A proline set in a strand sits at the heart of this site, on a surface it shares with hydrophobic side chains and arginines. The target is a HypC/HybG/HupF family hydrogenase formation chaperone from Gammaproteobacteria, and the binder is an antibody Fv with a heavy chain (HC) and a light chain (LC). Every structure and outcome here is computed, and none rests on a measurement.

Target sequence: MCFATPEQVVALGPGFAMIERGGERLPILLHLLDEPVGLGDWLAVQAQRYAVAKLSDGEAQELLDLYQQIDRHLLYQDGVVE

Starting Fv: VH: EVQLVESGGGLVQPGKSLKLSCEASGFTFSSTAMHWVRQAPGRGLESVAYIYPNGGNTKYADAVKGRFTVSRDNAKNLLFLQMNILKSEDTAMYYCARSRGALDYWGQGTMVTVSS VL: DIQMTQSPSSLPASLGDRVTINCQASQDIYYLLNWYQQKPGKAPKLLIYYADFLADGVPSRFSGSGSGRDSSFTISSLESEDIGSYYCQQSFDLPFTFGPGTKLEIK

The predicted pose of the binder on its target:
Amino acid sequence: MCFATPEQVVALGPGFAMIERGGERLPILLHLLDEPVGLGDWLAVQAQRYAVAKLSDGEAQELLDLYQQIDRHLLYQDGVVE
Amino acid sequence: EVQLVESGGGLVQPGKSLKLSCEASGFTFSSTAMHWVRQAPGRGLESVAYIYPNGGNTKYADAVKGRFTVSRDNAKNLLFLQMNILKSEDTAMYYCARSRGALDYWGQGTMVTVSS
Amino acid sequence: DIQMTQSPSSLPASLGDRVTINCQASQDIYYLLNWYQQKPGKAPKLLIYYADFLADGVPSRFSGSGSGRDSSFTISSLESEDIGSYYCQQSFDLPFTFGPGTKLEIK
Repeated sequence: MCFATPEQVVALGPGFAMIERGGERLPILLHLLDEPVGLGDWLAVQAQRYAVAKLSDGEAQELLDLYQQIDRHLLYQDGVVE
Repeated sequence: EVQLVESGGGLVQPGKSLKLSCEASGFTFSSTAMHWVRQAPGRGLESVAYIYPNGGNTKYADAVKGRFTVSRDNAKNLLFLQMNILKSEDTAMYYCARSRGALDYWGQGTMVTVSS
Repeated sequence: DIQMTQSPSSLPASLGDRVTINCQASQDIYYLLNWYQQKPGKAPKLLIYYADFLADGVPSRFSGSGSGRDSSFTISSLESEDIGSYYCQQSFDLPFTFGPGTKLEIK
């Protein structure tokens, strides 16, 4: 099972989106997506590096709620394992 | 199979104009950003122009701003570069390339020589 | 514009050698750095994108790494078909800019 974290787009560049984590902006690669990405969109992000899906607001909230219920020491702090 | 074929190059005098074309096939051209990149003989690669998939936004290298115009016809899968007020330093092989973050496919180029 | 440098500018090497080419950007470009091969008389070909992804059909002896301002490109065991020029290119900001190139030759 692959885990992806929900991340919100705060800025856009050519082929990537910026997200914000811990007060720092990180580029997230969009090359695996087949649809356009806009400011404020939610992305399912793997390895803190690339988007695997665009999420609706509801899907993003469901993932956020799920990760709040899971022990963050085991999964969420380490990011998504492939 | 992705293919990009440039045309329209040739020998031209300084101050004159040329229009380059690039015909694309094998991918959804209308959803893909495109670039023009040039290479002077014996020299490195230099970006010339960039155009959004819908044709709305463009970006140019400083050396060509105000002289060159990139455009596209998505119905015909064509990319264009209108080159005005050509200078000897514009002499180069001109490539079109598609962008998926990186320039993953390139044409074989069309040579433009600006000489008196 | 983001300025790119490469070293070395010319690289004579023997078949089977491990070859490394370095690239530096004038500002932080994160991992948004690509590598291209250009054989004499041919268009450039994408080898590595986003620092370390191997493009389709590219042999596994090619690899890349790096982030921030510094990136590197490696051929683990040089083959005769690898002769040509190699360019790094940043894709963080438009216009995309290229390094000046490294000419790889068999000595």

Numbering runs sequentially along each chain and follows no antibody scheme. At the start, in CDR-L1, LC Y30 lies against target M18 and P27, LC Y31 against target P27, L29 and R49, and LC L32 against target F16 and P27. CDR-L2 meets target L29, H31 and R49, while CDR-L3 covers target P14 and F16. Each mutant is compared with the parent sequence, meaning the best design up to that point.

LC Y30->M with LC S91->L gives a large predicted loss. In the parent sequence, the tyrosine ring rests on target M18 and P27, and the serine grazes target P14 and F16. The mutant has no reliable pose, so the contacts cannot show whether the missing ring or the added bulk is responsible.

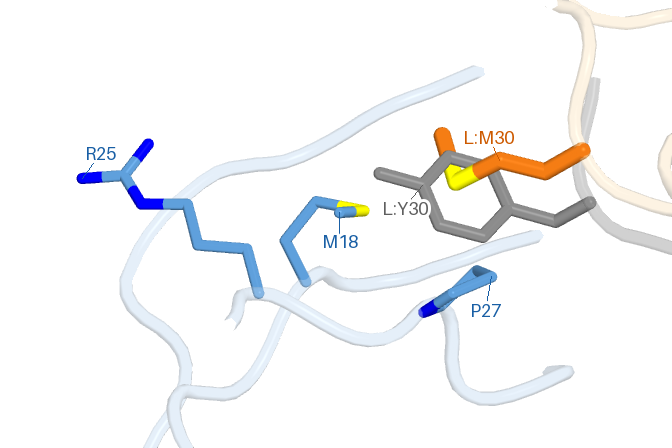
LC Y30->M is shown near target M18, R25 and P27, with the old side chain in gray, the new one in orange and the target's residues in blue. These views use one predicted model apiece and draw its polar contacts as dashes; some don't hold up in repeat predictions, and the text doesn't count them.

With LC F53->H and LC S91->D, predicted affinity is lower. The phenylalanine contacts target L29 and H31, and the serine sits at the edge of target P14 and F16. Both mutations add polarity near hydrophobic surface, a possible cost, although the new complex is too uncertain to confirm it.

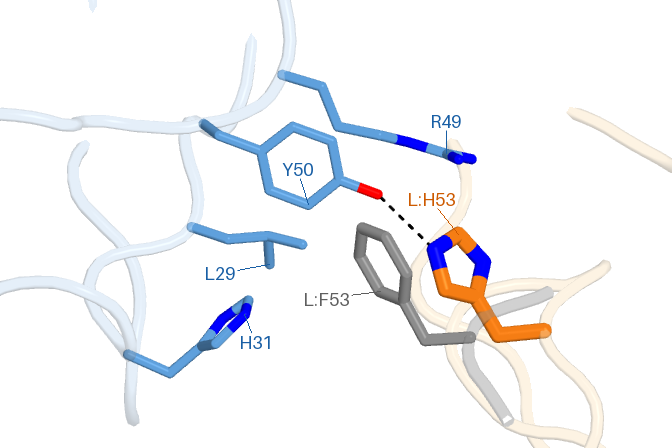
LC F53->H is shown with target L29, H31, R49 and Y50.

HC G56->S and LC Y31->R together bring a predicted gain, and this mutant becomes the parent sequence. The local contacts do not explain it. HC position 56 has no lasting contact in either form, while the arginine gives up the tyrosine's packing and its hydrogen bonds to the backbone of target P27 and R49, and puts a positive charge near target R49.

Compensation may come from elsewhere. HC R100 now hydrogen-bonds to the backbone of target H31, LC Y49 reaches target L29, and LC Y50 trades its hydrogen bond with target R49 for one to the backbone of target P27. LC F53, however, leaves target H31.

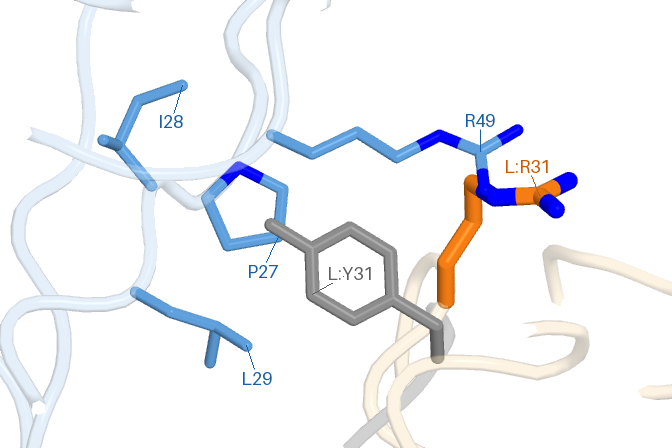
LC Y31->R appears beside target P27, I28, L29 and R49.

For HC G101->L, HC A102->G, LC R31->Y and LC F53->S, predicted affinity is higher, and all four mutations carry forward. The restored LC Y31 lies across target P27, L29 and R49 and hydrogen-bonds to the P27 backbone. In CDR-H3, HC L101 settles against target H31, which the glycine only brushes, while HC position 102 stays out of steady contact. LC S53 gives up the phenylalanine's packing, by this stage on target R49 and Y50, and the contacts newly made in the previous mutant disappear. Better packing and relief of charge repulsion may outweigh these losses, but no mutation is isolated.

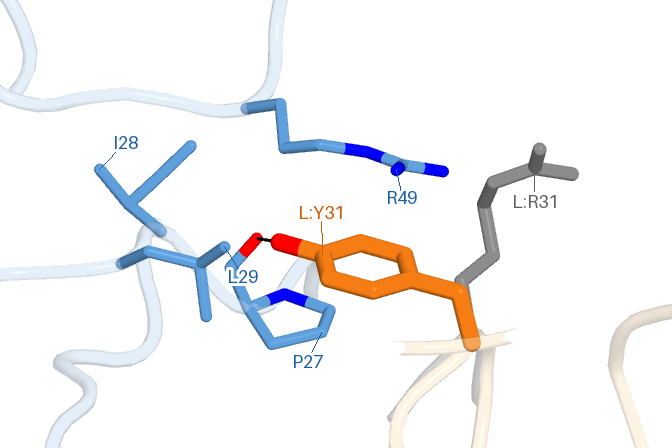
LC R31->Y is drawn with target P27, I28, L29 and R49.

Combining HC Y50->R with LC F92->P makes predicted affinity much lower. HC Y50 only skims target P14, whereas LC F92 leans on target F16. Proline removes that aromatic pairing and could distort CDR-L3, but there is no dependable model of the mutant to separate this from the arginine's effect.

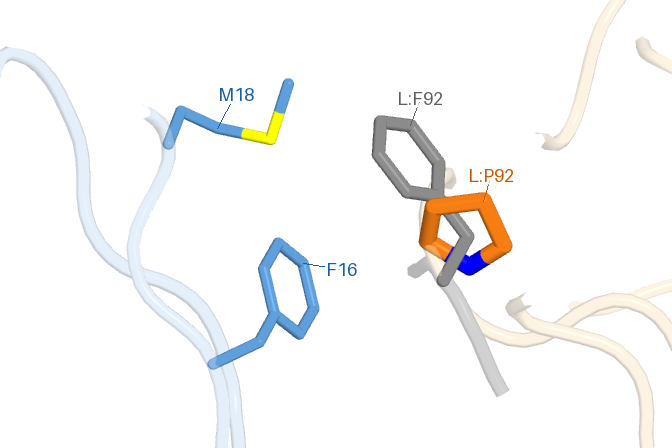
LC F92->P is shown next to target F16 and M18.

The mutant carrying HC L101->N, LC Y30->T, LC Y31->F and LC Y50->N shows a large predicted loss. The asparagines hardly reach target H31 and L29, where HC L101 and LC Y50 respectively pack. LC T30 keeps target P27 but lets go of M18, and LC F31 keeps the ring contacts but has no hydroxyl for the backbone hydrogen bond. The loss plausibly reflects this thinning across the interface.

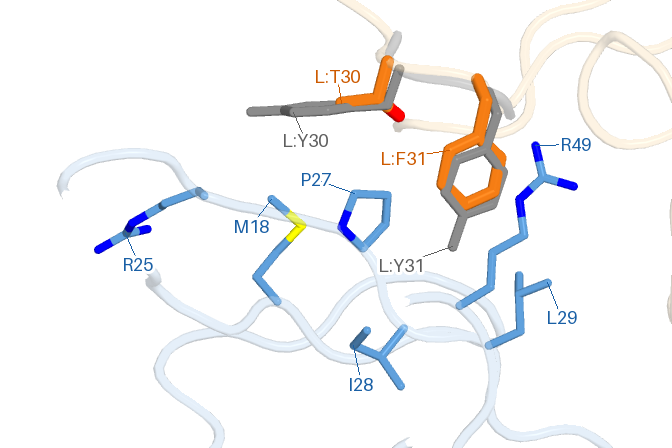
LC Y31->F and LC Y30->T appear among target M18, R25, P27, I28, L29 and R49.

After HC Y50->N and LC Y30->G, predicted affinity is far lower. Neither new residue holds a steady contact. Because LC Y30 covers target M18 and P27 while HC Y50 is marginal at target P14, the glycine is the likelier cause, though a structural role for the HC tyrosine remains possible.

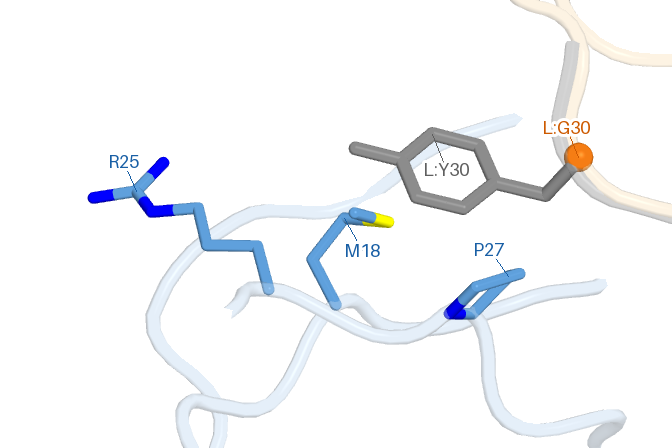
LC Y30->G is drawn beside target M18, R25 and P27.

LC Y31->R paired with LC D52->L produces a large predicted loss. The arginine retains only a glancing contact with target P27, the leucine cannot keep the aspartate's salt bridge to target R49, and the pose shifts. LC R31 is also part of an earlier predicted gain, with LC D52 present, so it may be tolerable only while an acid offsets the nearby positive charge. The two backgrounds differ in other ways too.

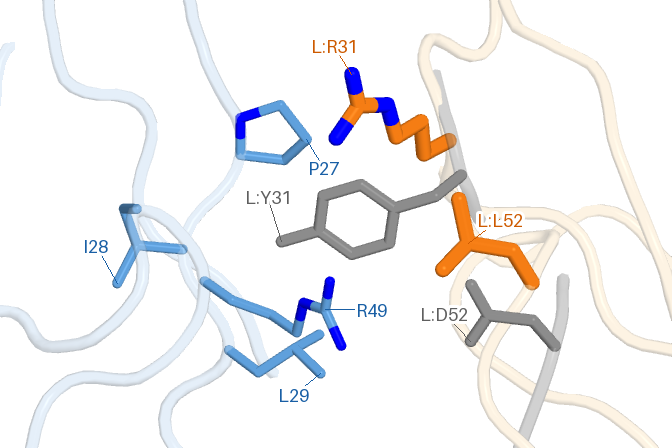
LC Y31->R and LC D52->L are shown with target P27, I28, L29 and R49.

In CDR-L3, LC L94->W and LC F96->V leave predicted affinity much lower. Both original side chains nestle against target P14. Enlarging one and shrinking the other may spoil the fit around the proline ring even though both stay hydrophobic, but the mutant cannot be placed with confidence.

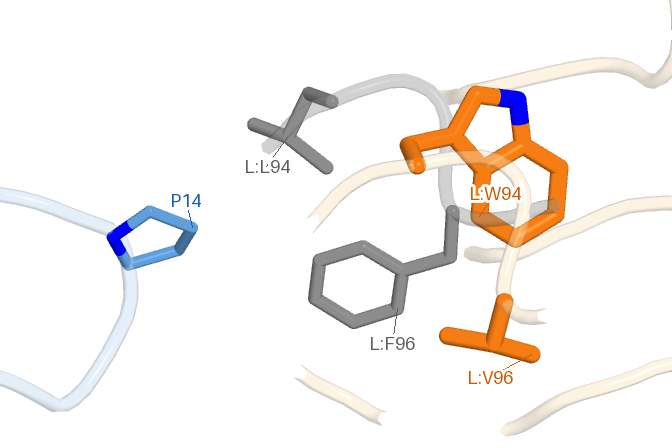
LC L94->W and LC F96->V appear with target P14.

LC S53->Y together with LC F92->L yields a predicted loss. The new tyrosine lies against target R49, the leucine still meets target F16, and LC Y31 adds a hydrogen bond to the backbone of target R49. These contacts do not account for the result. One possibility is that leucine matches the ring of target F16 less well than phenylalanine does.

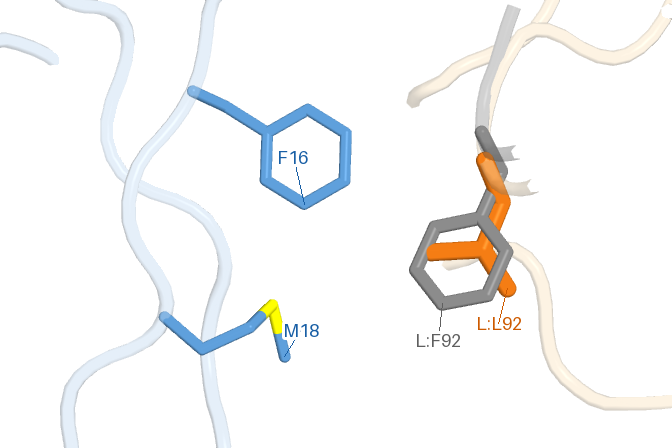
LC F92->L is drawn near target F16 and M18.

Predicted affinity for the mutant with LC Y30->F and LC L32->V is lower. The phenylalanine keeps target M18 and P27 and also reaches R25, and the valine still touches target F16 and P27. No partner is lost, so the cause is unclear: the shorter valine may fill its space less snugly, or the tyrosine hydroxyl may contribute.

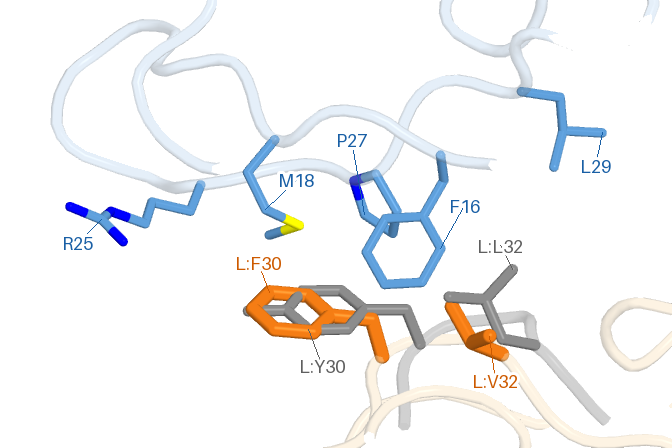
LC Y30->F and LC L32->V are shown among target F16, M18, R25, P27 and L29.

LC L32->F with LC S91->L comes out as a large predicted loss. The phenylalanine extends to target L29 while keeping F16 and P27, and LC L91 is as peripheral to target P14 and F16 as the serine. The contacts offer no explanation, though crowding between the LC loops is conceivable. Both mutants containing LC S91->L fare badly, but each also carries another mutation.

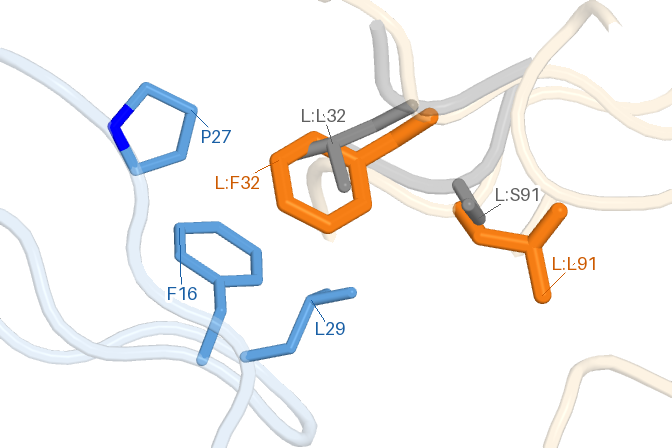
LC L32->F and LC S91->L appear beside target F16, P27 and L29.

With HC Y50->L, LC Y31->H, LC D52->S and LC L94->V, predicted affinity is far lower. The histidine just grazes target P27, without the tyrosine's packing or hydrogen bond, and the serine forfeits the salt bridge to target R49. LC V94 stays on target P14, while HC L50 has no steady contact. The pose moves, as it does in the earlier mutant altering both LC Y31 and D52, which suggests that this pair helps position the Fv.

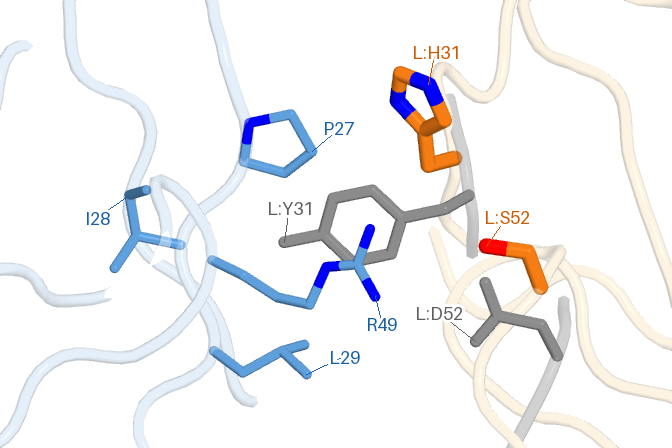
LC Y31->H and LC D52->S are drawn with target P27, I28, L29 and R49.

HC Y50->R, LC Y31->D, LC L32->Q and LC L94->M add up to a large predicted loss. In the parent sequence, these LC positions cover target P14, F16, P27, L29 and R49. Aspartate and glutamine probably suit that mostly nonpolar surface poorly, since polar groups pay to shed water, but no trustworthy pose emerges to check this.

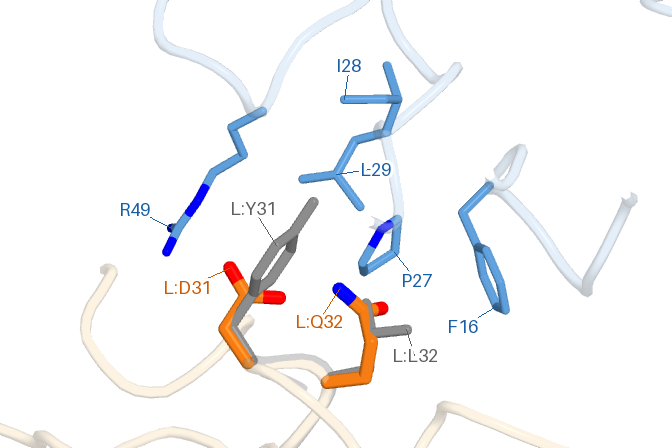
LC L32->Q and LC Y31->D are shown with the mutant laid onto the pose of the parent sequence, near target F16, P27, I28, L29 and R49.

In CDR-H2, HC Y52->D and HC N54->D give a predicted gain, and both enter the parent sequence. Neither position contacts the target steadily before or after, so direct interactions do not explain it. Longer-range electrostatics or a change in the loop's preferred shape could be involved.

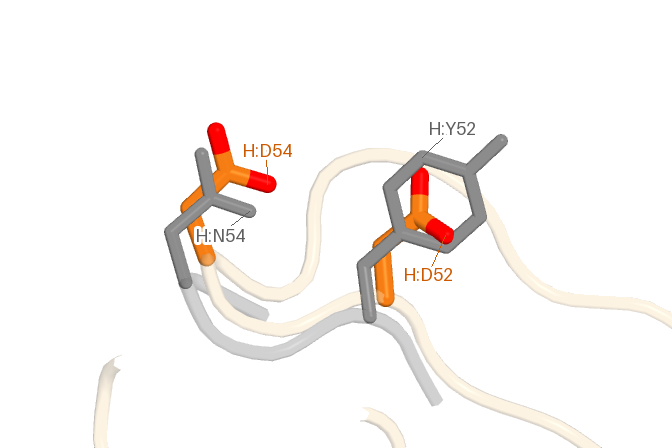
HC Y52->D and HC N54->D are shown with no target residue close enough to be drawn.

LC Y30->N plus LC Y50->R makes predicted affinity much lower. The asparagine hydrogen-bonds to the backbone of target R25 and keeps P27, but loses M18. The arginine retains target L29 and bonds to the backbone of target P27 and Q48, yet presses against the like-charged target R49. LC Y49 gains contacts with target L29 and Y50, and LC S53 bonds to target R49, while LC Y31 loses its hydrogen bond and its packing on target L29 and R49. The new polar contacts apparently fail to repay the repulsion and the lost aromatic packing.

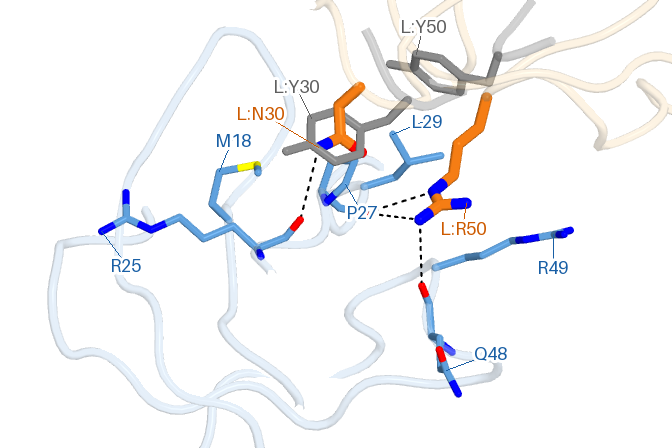
LC Y50->R and LC Y30->N appear among target M18, R25, P27, L29, Q48 and R49.

The best design overall carries HC Y52->D, N54->D, G56->S, G101->L and A102->G, along with LC F53->S. Its predicted affinity is far higher than that of the starting Fv, and its interface is modelled with moderate confidence.

Final Fv: VH: EVQLVESGGGLVQPGKSLKLSCEASGFTFSSTAMHWVRQAPGRGLESVAYIDPDGSNTKYADAVKGRFTVSRDNAKNLLFLQMNILKSEDTAMYYCARSRLGLDYWGQGTMVTVSS VL: DIQMTQSPSSLPASLGDRVTINCQASQDIYYLLNWYQQKPGKAPKLLIYYADSLADGVPSRFSGSGSGRDSSFTISSLESEDIGSYYCQQSFDLPFTFGPGTKLEIK

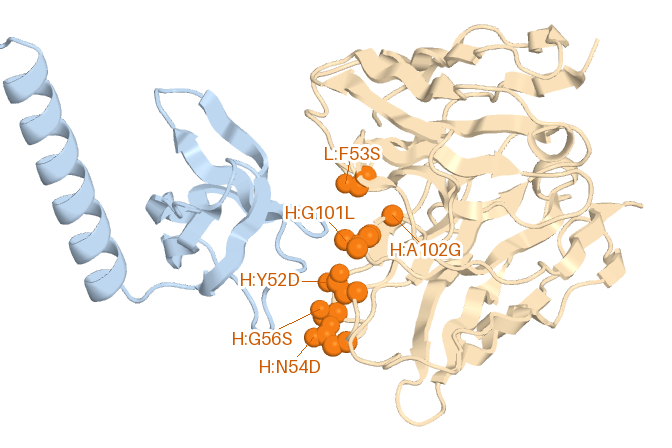
The whole final complex is shown with the target in pale blue, the binder in pale orange and the side chains that differ from the start as orange spheres.

The predictions favor a largely aromatic and hydrophobic LC surface centred on target P27. That means tyrosine at LC 30 over target M18 and P27, a medium-sized leucine at LC 32 against target F16 and P27, and tyrosine at LC 50 on target L29. At LC 31, tyrosine supplies both broad packing and a hydrogen bond to the target backbone, while aspartate at LC 52 pairs with target R49. Around this core, the favored design keeps LC F92 on target F16, LC L94 and F96 on target P14, and HC L101 on target H31. It also has serine at LC 53 and 91, and aspartates at HC 52 and 54 whose joint benefit is unexplained.

The predictions disfavor stripping the rings from LC 30, 50, 92 or 96, resizing LC L32, adding bulk or charge at LC 91, and replacing LC Y31 and D52 together. Positive charge near target R49 is risky, despite its presence in one predicted gain. Since every mutant combines mutations, these preferences are inferred from patterns, and they suggest that preserving the fit of the core matters more than adding contacts around it.